# Designing an antibody Fv against a DUF1330 domain-containing protein

The target is a DUF1330 domain-containing protein from Pseudomonadota: MKGYLVLDLAIKNLEEFLEYAERIPAQIEKHKGKYIVKGVVPEKIEGNWLPERLVVLEFASEKNAKEFLEDTESKKLFKLRHSSTKSNLIYAVGCE

The starting Fv (chains H: and L:, each numbered sequentially; target residues take no prefix) is: VH: EVQLVQSGAEVKKPGESLKISCKGSGYDSDDYNAGWVRQMPGKGLEWMGIIDPSTSKARYSPSFQGQVTISADKSITTAYLQWSSLKASDTAMYYCARRNPSSGSSAHALWGQGTLVTVSS VL: DIVMTQTPLSSPVTLGQPASISCRSSQSLDTNLGLILLSWLQQRPGQPPRLLIYEASFRDSGVPDRFSGSGAGTDFTLKISRVEAEDVGVYYCMQLKTVNKTFGGGTKVEIK

Computed backbone of the complex, before any changes:
């Protein structure tokens, strides 16, 4: 079963965020992940939820997603994201 | 409503010190970076530097490194631009700029009204 | 530093006619997350700069739809589809990819 990480973010500190954005793709690829939605400004269709930017990552398995989240180098980069954005991150299992 | 309000115009002599301010209002947080821009009379815009108010770390354009001090007081959402010894060539309009927190934009959407600094003997 | 080159320096335009302003950067303004860190600013006579376009193509709130931005990489264009009297001023491109932000030299739009 593929696993999905969904990230809702708003940039507070552009310079730190760009450092994160430059380095995080290598960590995603290391753990068999890829971008499905890459930081676009979503279009509101209905309801009150409107992320400022949306990221969706697909991982080959839940194990791969978990290893990405626990990787020491990933965690260093997550600190950059946490200090540079207001963000929310959730995990969901895929259909396949 | 989010606004940037700068301190008033200044008339100074060479060698005097000066500190001008840019106060934000309506911000939810003092974590957004503040930038300073110079516009010499009849000229274009020049980036001077930026400050992260959460860390108080300023970063300067090479042309302004050592020429000015950028600082912030996050408790009152205010950024400062300071000279220890003004020169006649510092005569210019000075703008502050910040990101608009109600936008997903990476851009500096909020600009202060400007502070005219005139330095003459 | 990323050098920003604007053309033309001056764009006299007949009222109601289009205007086009070019901006070229010495390095790509693309990022790994699809952000294109190029903004367009308007400065009307005697006023502070105003954001028109962010991330190359998105209009800021309250900007009329006669303004449009396009481009990626190193080449960018601002278009005004029908110039109005209130559009007189100087237009600047600005890169935000590096800590040391840089501006183009400006393009003066005026009614001829």
């Amino acid at each position: 079963m593929k696993g999905y990480l969904v990230l809702d973010l708003a940039i507070k500190n552009l310079e730190e965020f760009l450092e994160y954005a430059e380095r995080i793709p290598a960590q995603i690829e290391k753990h068999k992940g890829k971008y499905i939605v890459k930081g676009v400004v979503p279009e509101k269709i209905e309801g009150n939820w409107l992320p400022e930017r949306l990221v969706v990552l697909e991982f080959a398995s839940e194990k791969n997603a978990k290893e990405f989240l626990e990787d020491t180098e990933s965690k260093k980069l997550f600190k950059l994201r946490h200090s540079s954005t207001k963000s929310n991150l959730i995990y969901a299992v895929g259909c396949e | 409503e989010v606004q940037l309000v700068q301190s008033g115009a200044e008339v100074k002599k060479p060698g005097e010190s000066l500190k001008i301010s840019c106060k934000g209002s309506g911000y939810d947080s003092d974590d957004y970076n503040a930038g300073w821009v110079r516009q010499m009379p009849g000229k274009g815009l020049e980036w001077m530097g930026i400050i992260d108010p959460s860390t108080s770390k300023a970063r300067y354009s090479p042309s302004f490194q050592g020429q000015v001090t950028i600082s912030a007081d996050k408790s009152i959402t205010t950024a400062y631009l300071q000279w220890s010894s003004l020169k006649a060539s510092d005569t210019a309009m000075y703008y502050c700029a910040r990101r608009n927190p109600s936008s997903g934009s990476s851009a500096h959407a909020l600009w202060g009204q400007g502070t005219l600094v005139t330095v003459s003997s | 530093d990323i050098v920003m080159t604007q053309t033309p320096l001056s764009s006299p335009v007949t009222l109601g006619q289009p205007a086009s302003i070019s901006c070229r950067s010495s390095q790509s303004l693309d990022t790994n997350l699809g952000l294109i860190l190029l903004s367009w600013l308007q400065q009307r006579p005697g006023q502070p700069p105003r954001l028109l376009i962010y991330e190359a193509s998105f209009r800021d709130s309250g900007v009329p739809d006669r303004f449009s931005g396009s481009g990626a990489g190193t080449d960018f264009t601002l278009k005004i589809s029908r110039v109005e009297a209130e559009d007189v001023g100087v237009y600047y491109c600005m890169q935000l990819k590096t800590v040391n932000k840089t501006f183009g030299g400006g393009t003066k739009v005026e009614i001829k």

Every effect reported here rests on a prediction model's assessment of the interface, so structures and outcomes alike are computed rather than measured.

## 1. L:N32S/L:L37Y

Both changes lie in CDR-L1. L:N32 hydrogen-bonds to the backbone of E22 and, through its own backbone, to K38, while L:L37 rests against L18.

The mutant is predicted to bind far worse, and the starting design remains the template. It cannot be placed reliably on the target, so its contacts are unknown. Serine may be too short to reach E22, or tyrosine too bulky beside L18.

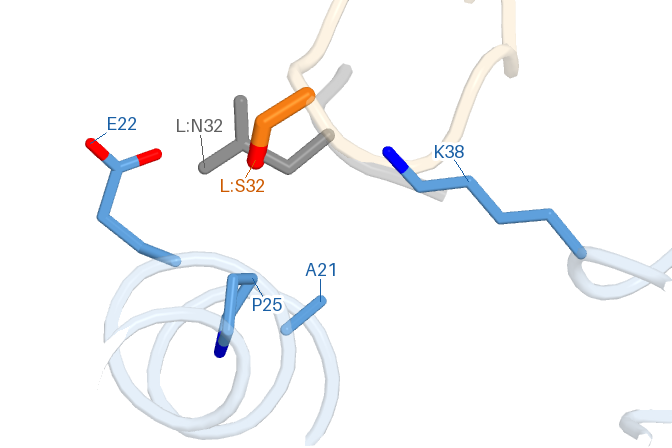
L:N32S overlaid on the template's pose near E22, P25 and K38, with the old side chain gray, the new one orange and target residues blue. These views use one predicted model apiece and draw its polar contacts as dashes; the discussion ignores those that don't recur across predictions.

## 2. H:Y32Q/L:F58R

H:Y32 in CDR-H1 lies against K12, whereas L:F58 in CDR-L2 has no lasting contact with the target.

The pair is predicted to improve binding and enters the template. H:Q32 only grazes K12, but L:R58 now meets V41. Contact between H:D31 and K12 disappears, as do hydrogen bonds from H:G104 to R53 and from L:N32 to E22. The reach of arginine may outweigh these losses, although neither change can be credited alone.

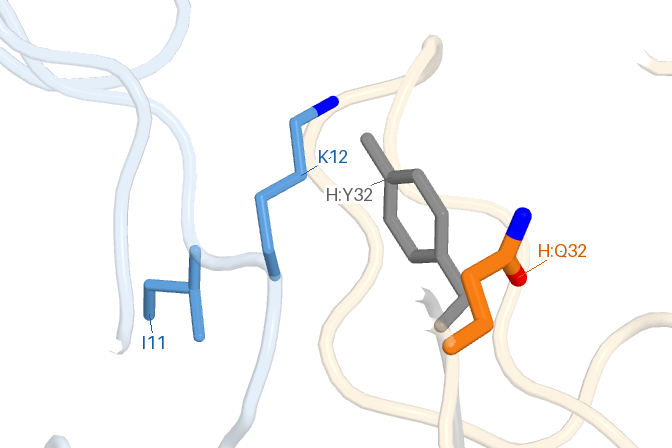
H:Y32Q beside I11 and K12.

## 3. L:L37Y/L:R58K

In the template, L:L37 sits against the helix residues L14 and L18, and L:R58 touches V41.

The result is a large predicted loss, and both changes are dropped. No dependable binding pose emerges. Lysine preserves the charge at L:58, while L:L37Y has now appeared in two heavily penalized mutants. Suspicion therefore falls on the tyrosine, whose rigid ring may not fit against the target's leucines.

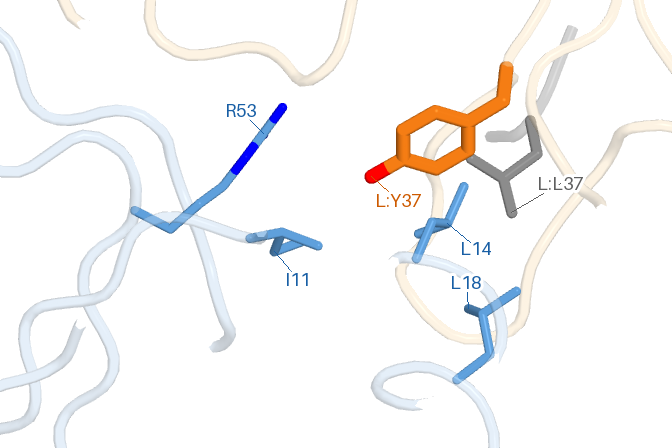
L:L37Y with I11, L14, L18 and R53.

## 4. H:S103P/L:L37F

H:S103 in CDR-H3 brushes E52, and L:L37 contacts L14 and L18.

This mutant is expected to be a much weaker binder, so the template stands. Its placement is again uncertain. Phenylalanine lacks the hydroxyl of tyrosine, which suggests that aromatic bulk itself is the trouble at L:37. Proline could also distort CDR-H3, however.

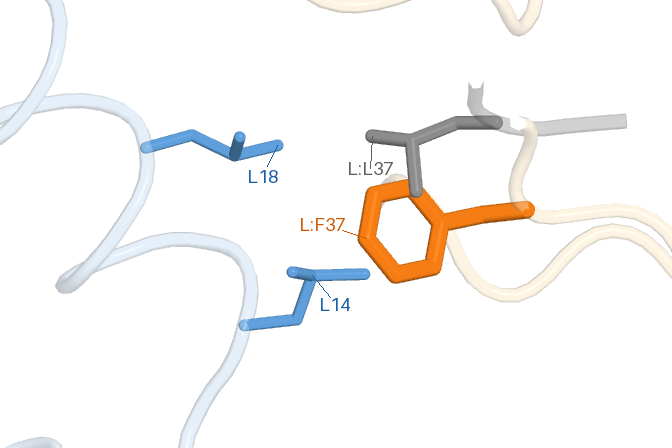
L:L37F next to L14 and L18.

## 5. H:G104D

H:G104 in CDR-H3 has no side chain and makes only glancing contact with E52.

Aspartate brings a predicted gain and is carried forward. It lies more fully against E52, while L:R58 comes close to R53. Both pairings bring like charges together, so the contacts do not readily explain the gain. One possibility is that replacing a flexible glycine steadies the loop.

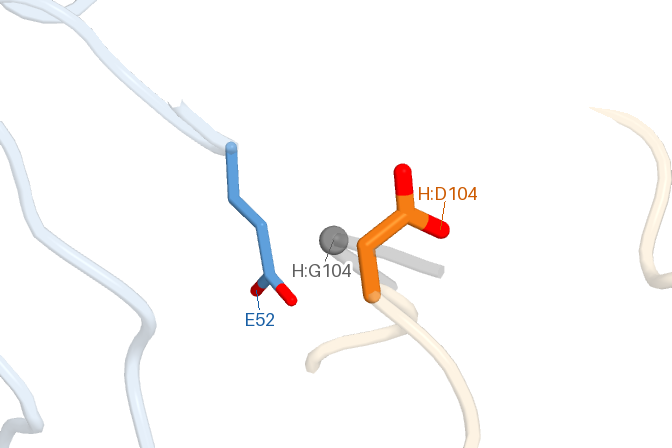
H:G104D beside E52.

## 6. H:N33P/L:N32M

H:N33 in CDR-H1 hydrogen-bonds to N13 and E15. L:N32 bonds to K38 through its own backbone.

Together the changes are predicted to impair binding, and neither is kept. L:M32 retains the backbone bond and leans on E22 and P25, but H:P33 merely skims K12 and N13, and L:L35 leaves F17. Proline cannot donate hydrogen bonds, so losing the polar contacts of H:N33 is a plausible cause.

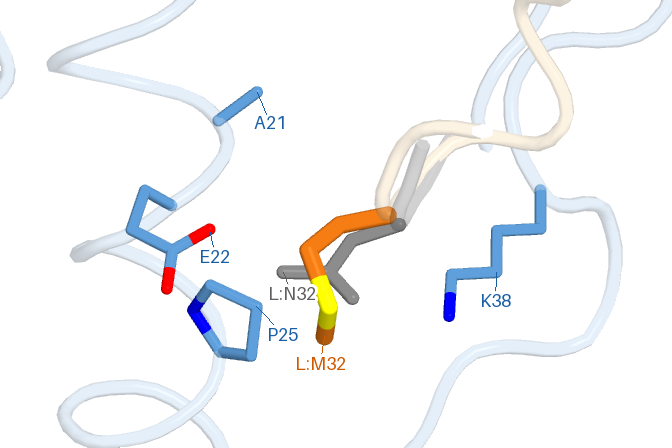
L:N32M among A21, E22, P25 and K38.

## 7. H:I50H

H:I50 in CDR-H2 rests against E15.

With histidine here, the Fv is predicted to bind worse, and isoleucine stays. H:H50 makes no consistent target contact, and H:N33 loses its hydrogen bond to N13. The branched, nonpolar isoleucine probably both supports E15 and helps hold the neighboring polar groups in position.

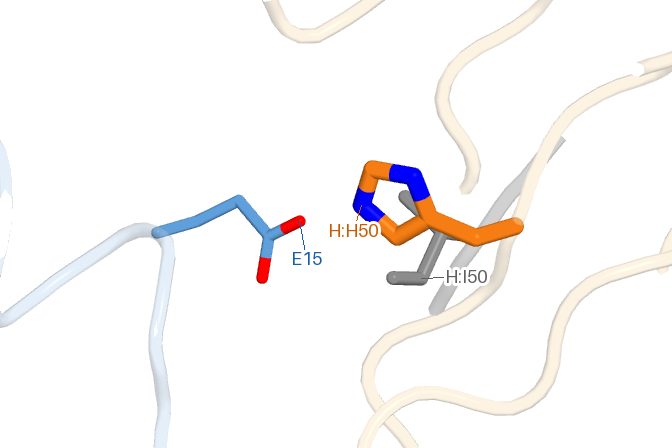
H:I50H near E15.

## 8. H:R99P

H:R99 in CDR-H3 hydrogen-bonds to the backbone of I11 and lies alongside K12.

Predicted binding is essentially unchanged, and the template is retained. Proline gives up those contacts, but H:D104 now touches I11 and forms a salt bridge with R53, while H:S105 bonds to I11 backbone to backbone. The rest of the loop appears to compensate.

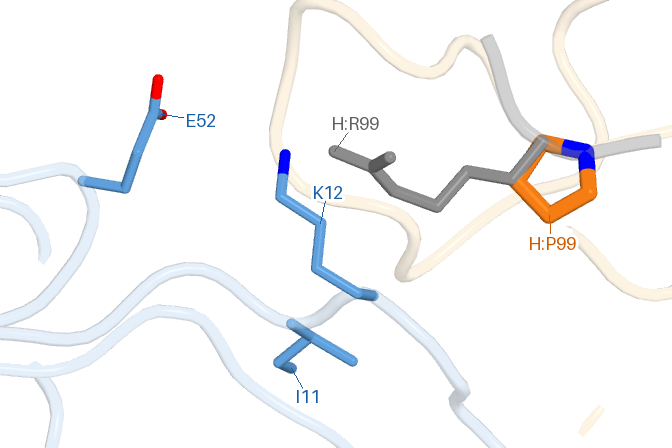
H:R99P with I11, K12 and E52.

## 9. H:R99S

The same arginine, with its contacts to I11 and K12, now becomes a small polar residue.

This mutant is expected to bind about as well as the template and is not adopted. Serine does not engage the target. Instead, the backbones of H:P101 and H:S103 hydrogen-bond to K12, and H:D104 bonds to the backbone of I11. CDR-H3 seems to have several comparable ways of holding this stretch.

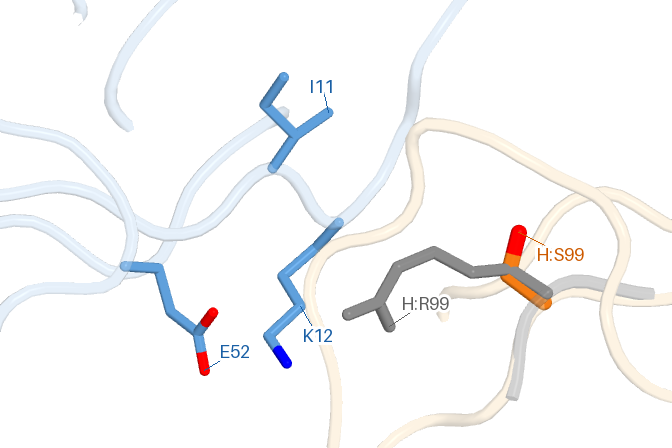
H:R99S with I11, K12 and E52.

## 10. H:D28T

H:D28 in CDR-H1 forms a salt bridge with K86 in the starting design but has no stable partner in the current template.

The change is neutral for predicted binding, so aspartate remains. Threonine also stays clear of the target, and the only new feature is that the charge of H:R99 approaches that of K12. Position H:28 probably contributes little in this pose.

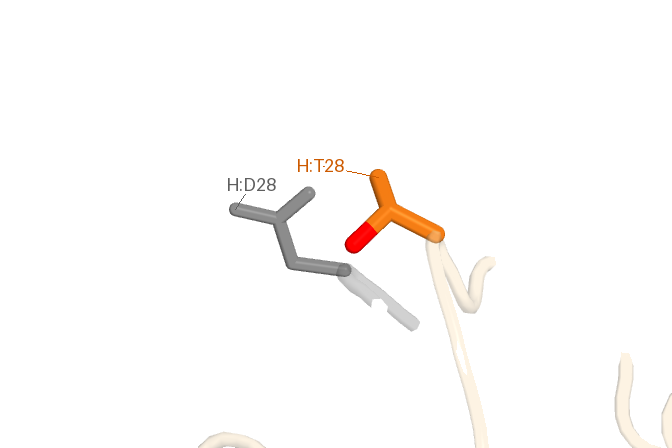
H:D28T, with no target residue near enough to draw.

## 11. L:G34S

L:G34 in CDR-L1 is in faint contact with K38.

The serine mutant is expected to be a stronger binder and becomes the template. L:S34 hydrogen-bonds to the backbone of K38 through both its backbone and its hydroxyl, touches V40, and bonds to R53 through its backbone. Elsewhere, H:S106 meets I11, L:L33 leaves A21 and L:L35 leaves F17. Like charges also draw together, H:R99 with K12 and L:E55 with E52.

The new hydrogen bonds probably outweigh these costs. Serine suits such a site because it is small enough to approach the target's main chain and polar enough to bond with it.

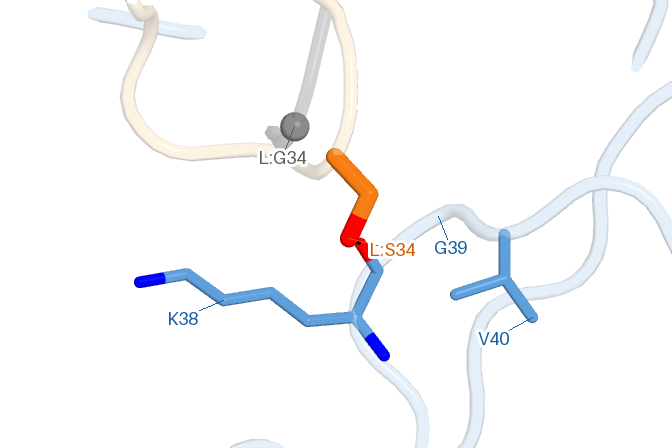
L:G34S alongside K38, G39 and V40.

## 12. H:Q32Y/H:N33T

H:Q32, which lightly touches K12, reverts to tyrosine. H:N33, the hydrogen-bond partner of N13 and E15, becomes threonine.

A large predicted loss follows, and the template is kept. Tyrosine lies against K12 again, and threonine touches N13 without the former hydrogen bonds. H:R99 also leaves K12, while L:L33 regains A21. The shorter threonine probably cannot bridge N13 and E15 as an amide does, though the reversion may share responsibility.

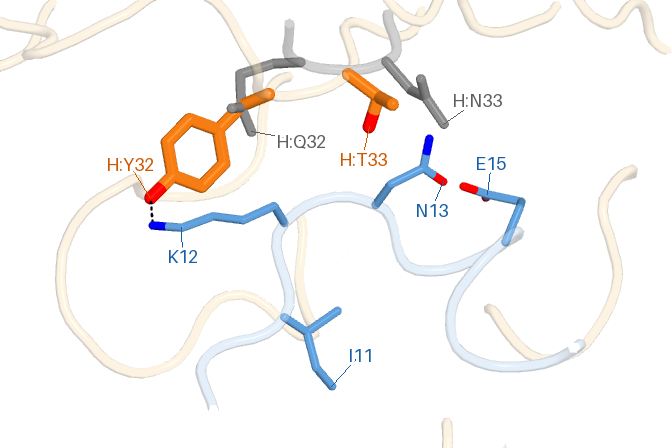
H:Q32Y/H:N33T facing I11, K12, N13 and E15.

## 13. H:S103G

In the current template, H:S103 only just reaches K12.

Removing its side chain is predicted to impair binding, so serine stays. Glycine grazes I11 and K12, and the loop's contacts shift. H:R99 trades K12 for L14 and a salt bridge with E15, the backbone of H:P101 bonds to K12, and H:S106 loses I11. These mixed effects give no clear explanation, but a more flexible loop may cost more to order.

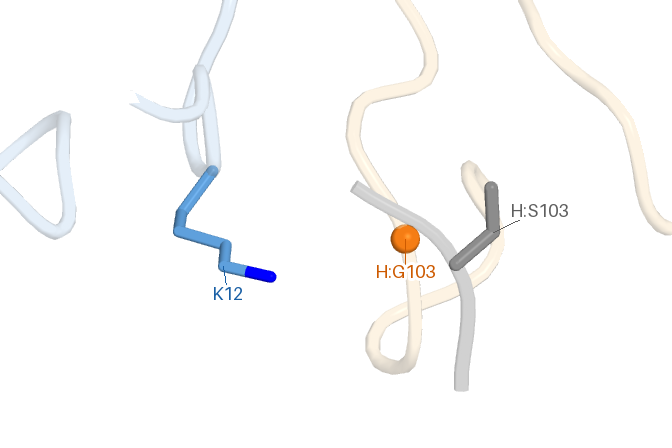
H:S103G next to K12.

## 14. H:D31S

H:D31 in CDR-H1 pairs with K12 in the starting design but no longer holds any target residue.

There is no appreciable predicted gain or loss, and the change is set aside. Serine likewise finds no partner, which suggests that the negative charge here is dispensable.

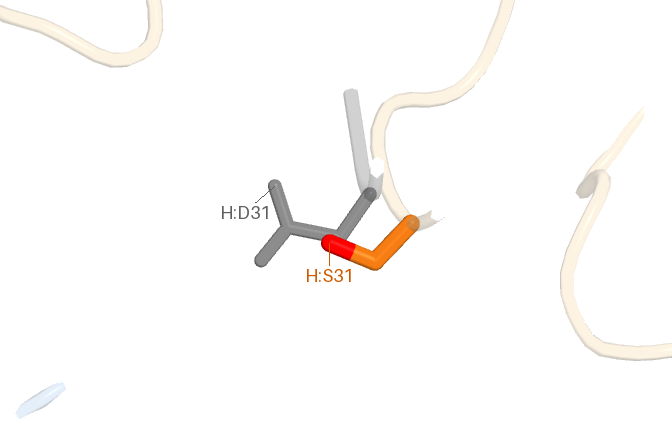
H:D31S, with no target residue within drawing range.

## 15. L:L35R/L:V99W

L:L35 in CDR-L1 lies against R53. L:V99 in CDR-L3 makes no persistent contact in the template.

The mutant is predicted to bind much worse and is discarded. Without a trustworthy pose, its contacts cannot be read. Arginine might be repelled by R53, or the large tryptophan might crowd the region near E15, which L:V99 touches in the starting design.

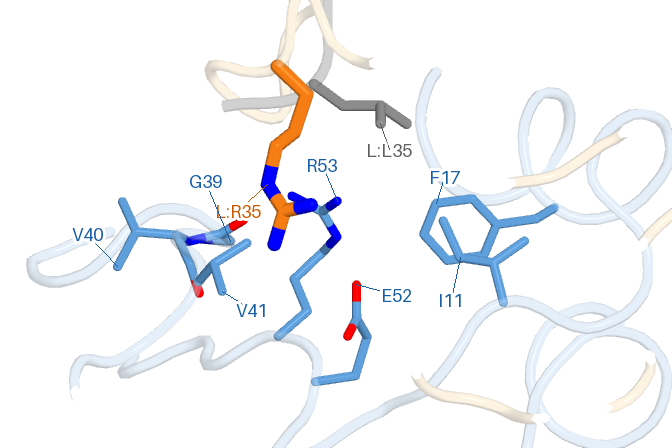
L:L35R overlaid on the template's pose, with nearby residues including F17, V40, E52 and R53.

## 16. H:R99P

This change returns on a template that now contains L:S34. Here H:R99 lies against K12, with their positive charges close together.

Once more, predicted binding holds level, and arginine is retained. Proline makes no lasting contact. H:D104 moves from E52 to I11 and a salt bridge with R53, H:S105 bonds to the backbone of I11, and H:S106 lets go of I11. The resemblance to mutant 8 supports the idea of compensation within the loop.

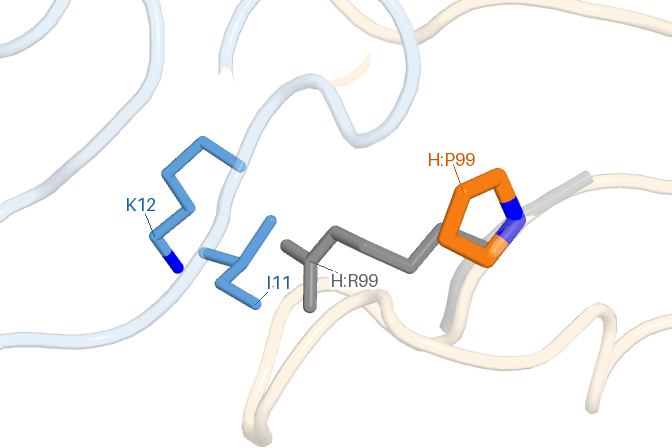
H:R99P beside I11 and K12.

## 17. H:N33M

H:N33, still hydrogen-bonded to N13 and E15, is now changed alone.

Methionine is expected to give a weaker binder and is not kept. It touches N13 but forms neither bond. H:S105 gains a bond to the backbone of I11 and L:L33 regains A21, while H:R99 loses K12 and H:D104 loses its packing with E52. Read with mutants 6 and 12, this suggests that simple contact cannot replace the amide's hydrogen bonds.

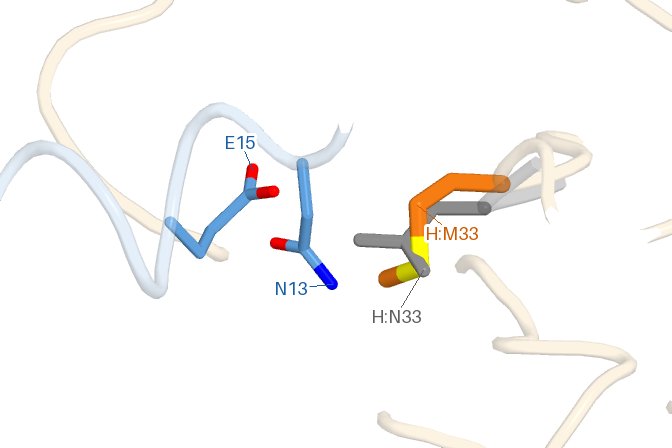
H:N33M facing N13 and E15.

## The resulting design

The best design is mutant 11, which carries H:Y32Q/H:G104D/L:G34S/L:F58R. It is predicted to bind far better than the starting Fv, and its interface is modelled with confidence.

Its sequence is: VH: EVQLVQSGAEVKKPGESLKISCKGSGYDSDDQNAGWVRQMPGKGLEWMGIIDPSTSKARYSPSFQGQVTISADKSITTAYLQWSSLKASDTAMYYCARRNPSSDSSAHALWGQGTLVTVSS VL: DIVMTQTPLSSPVTLGQPASISCRSSQSLDTNLSLILLSWLQQRPGQPPRLLIYEASRRDSGVPDRFSGSGAGTDFTLKISRVEAEDVGVYYCMQLKTVNKTFGGGTKVEIK

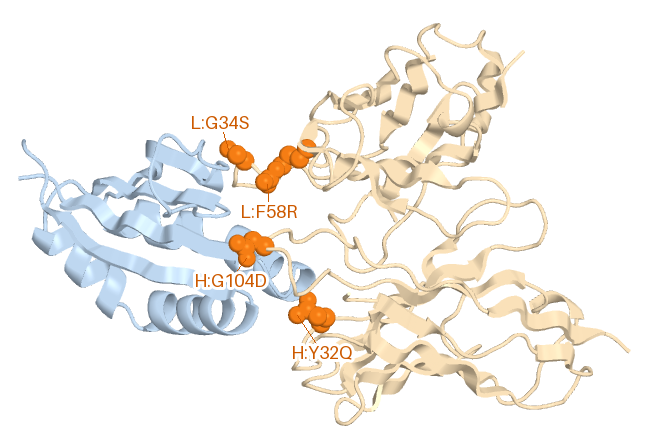
The whole final complex, with the target pale blue, the binder pale orange and side chains that differ from the start as orange spheres.

## What this target wants from a binder

Around N13 and E15, the predictions favor well-placed polar groups. Asparagine at H:33 bonds to both and is preferred over methionine, while isoleucine at H:50 is preferred over histidine. H:D52 bonds to N13 and L:K101 forms a salt bridge with E15, although neither position is varied here.

Against the helix face of L14, F17 and L18, the modelled interface uses leucines at L:33, L:37 and L:96. Beside K38, the predictions favor serine over glycine at L:34, probably for its hydrogen bonds to the target's backbone.

They also favor aspartate at H:104, which in the final complex touches A10 and E52 and forms a salt bridge with K12. Glutamine at H:32 and arginine at L:58 are favored as a pair, with the arginine ultimately touching V41 and pairing with E52. Positions H:28, H:31 and H:99 tolerate the replacements tried.

The predictions disfavor glycine at H:103 or H:104 and loss of the amide at H:33. They also argue against L:L35R/L:V99W and against aromatic rings at L:37, though that evidence comes entirely from double mutants.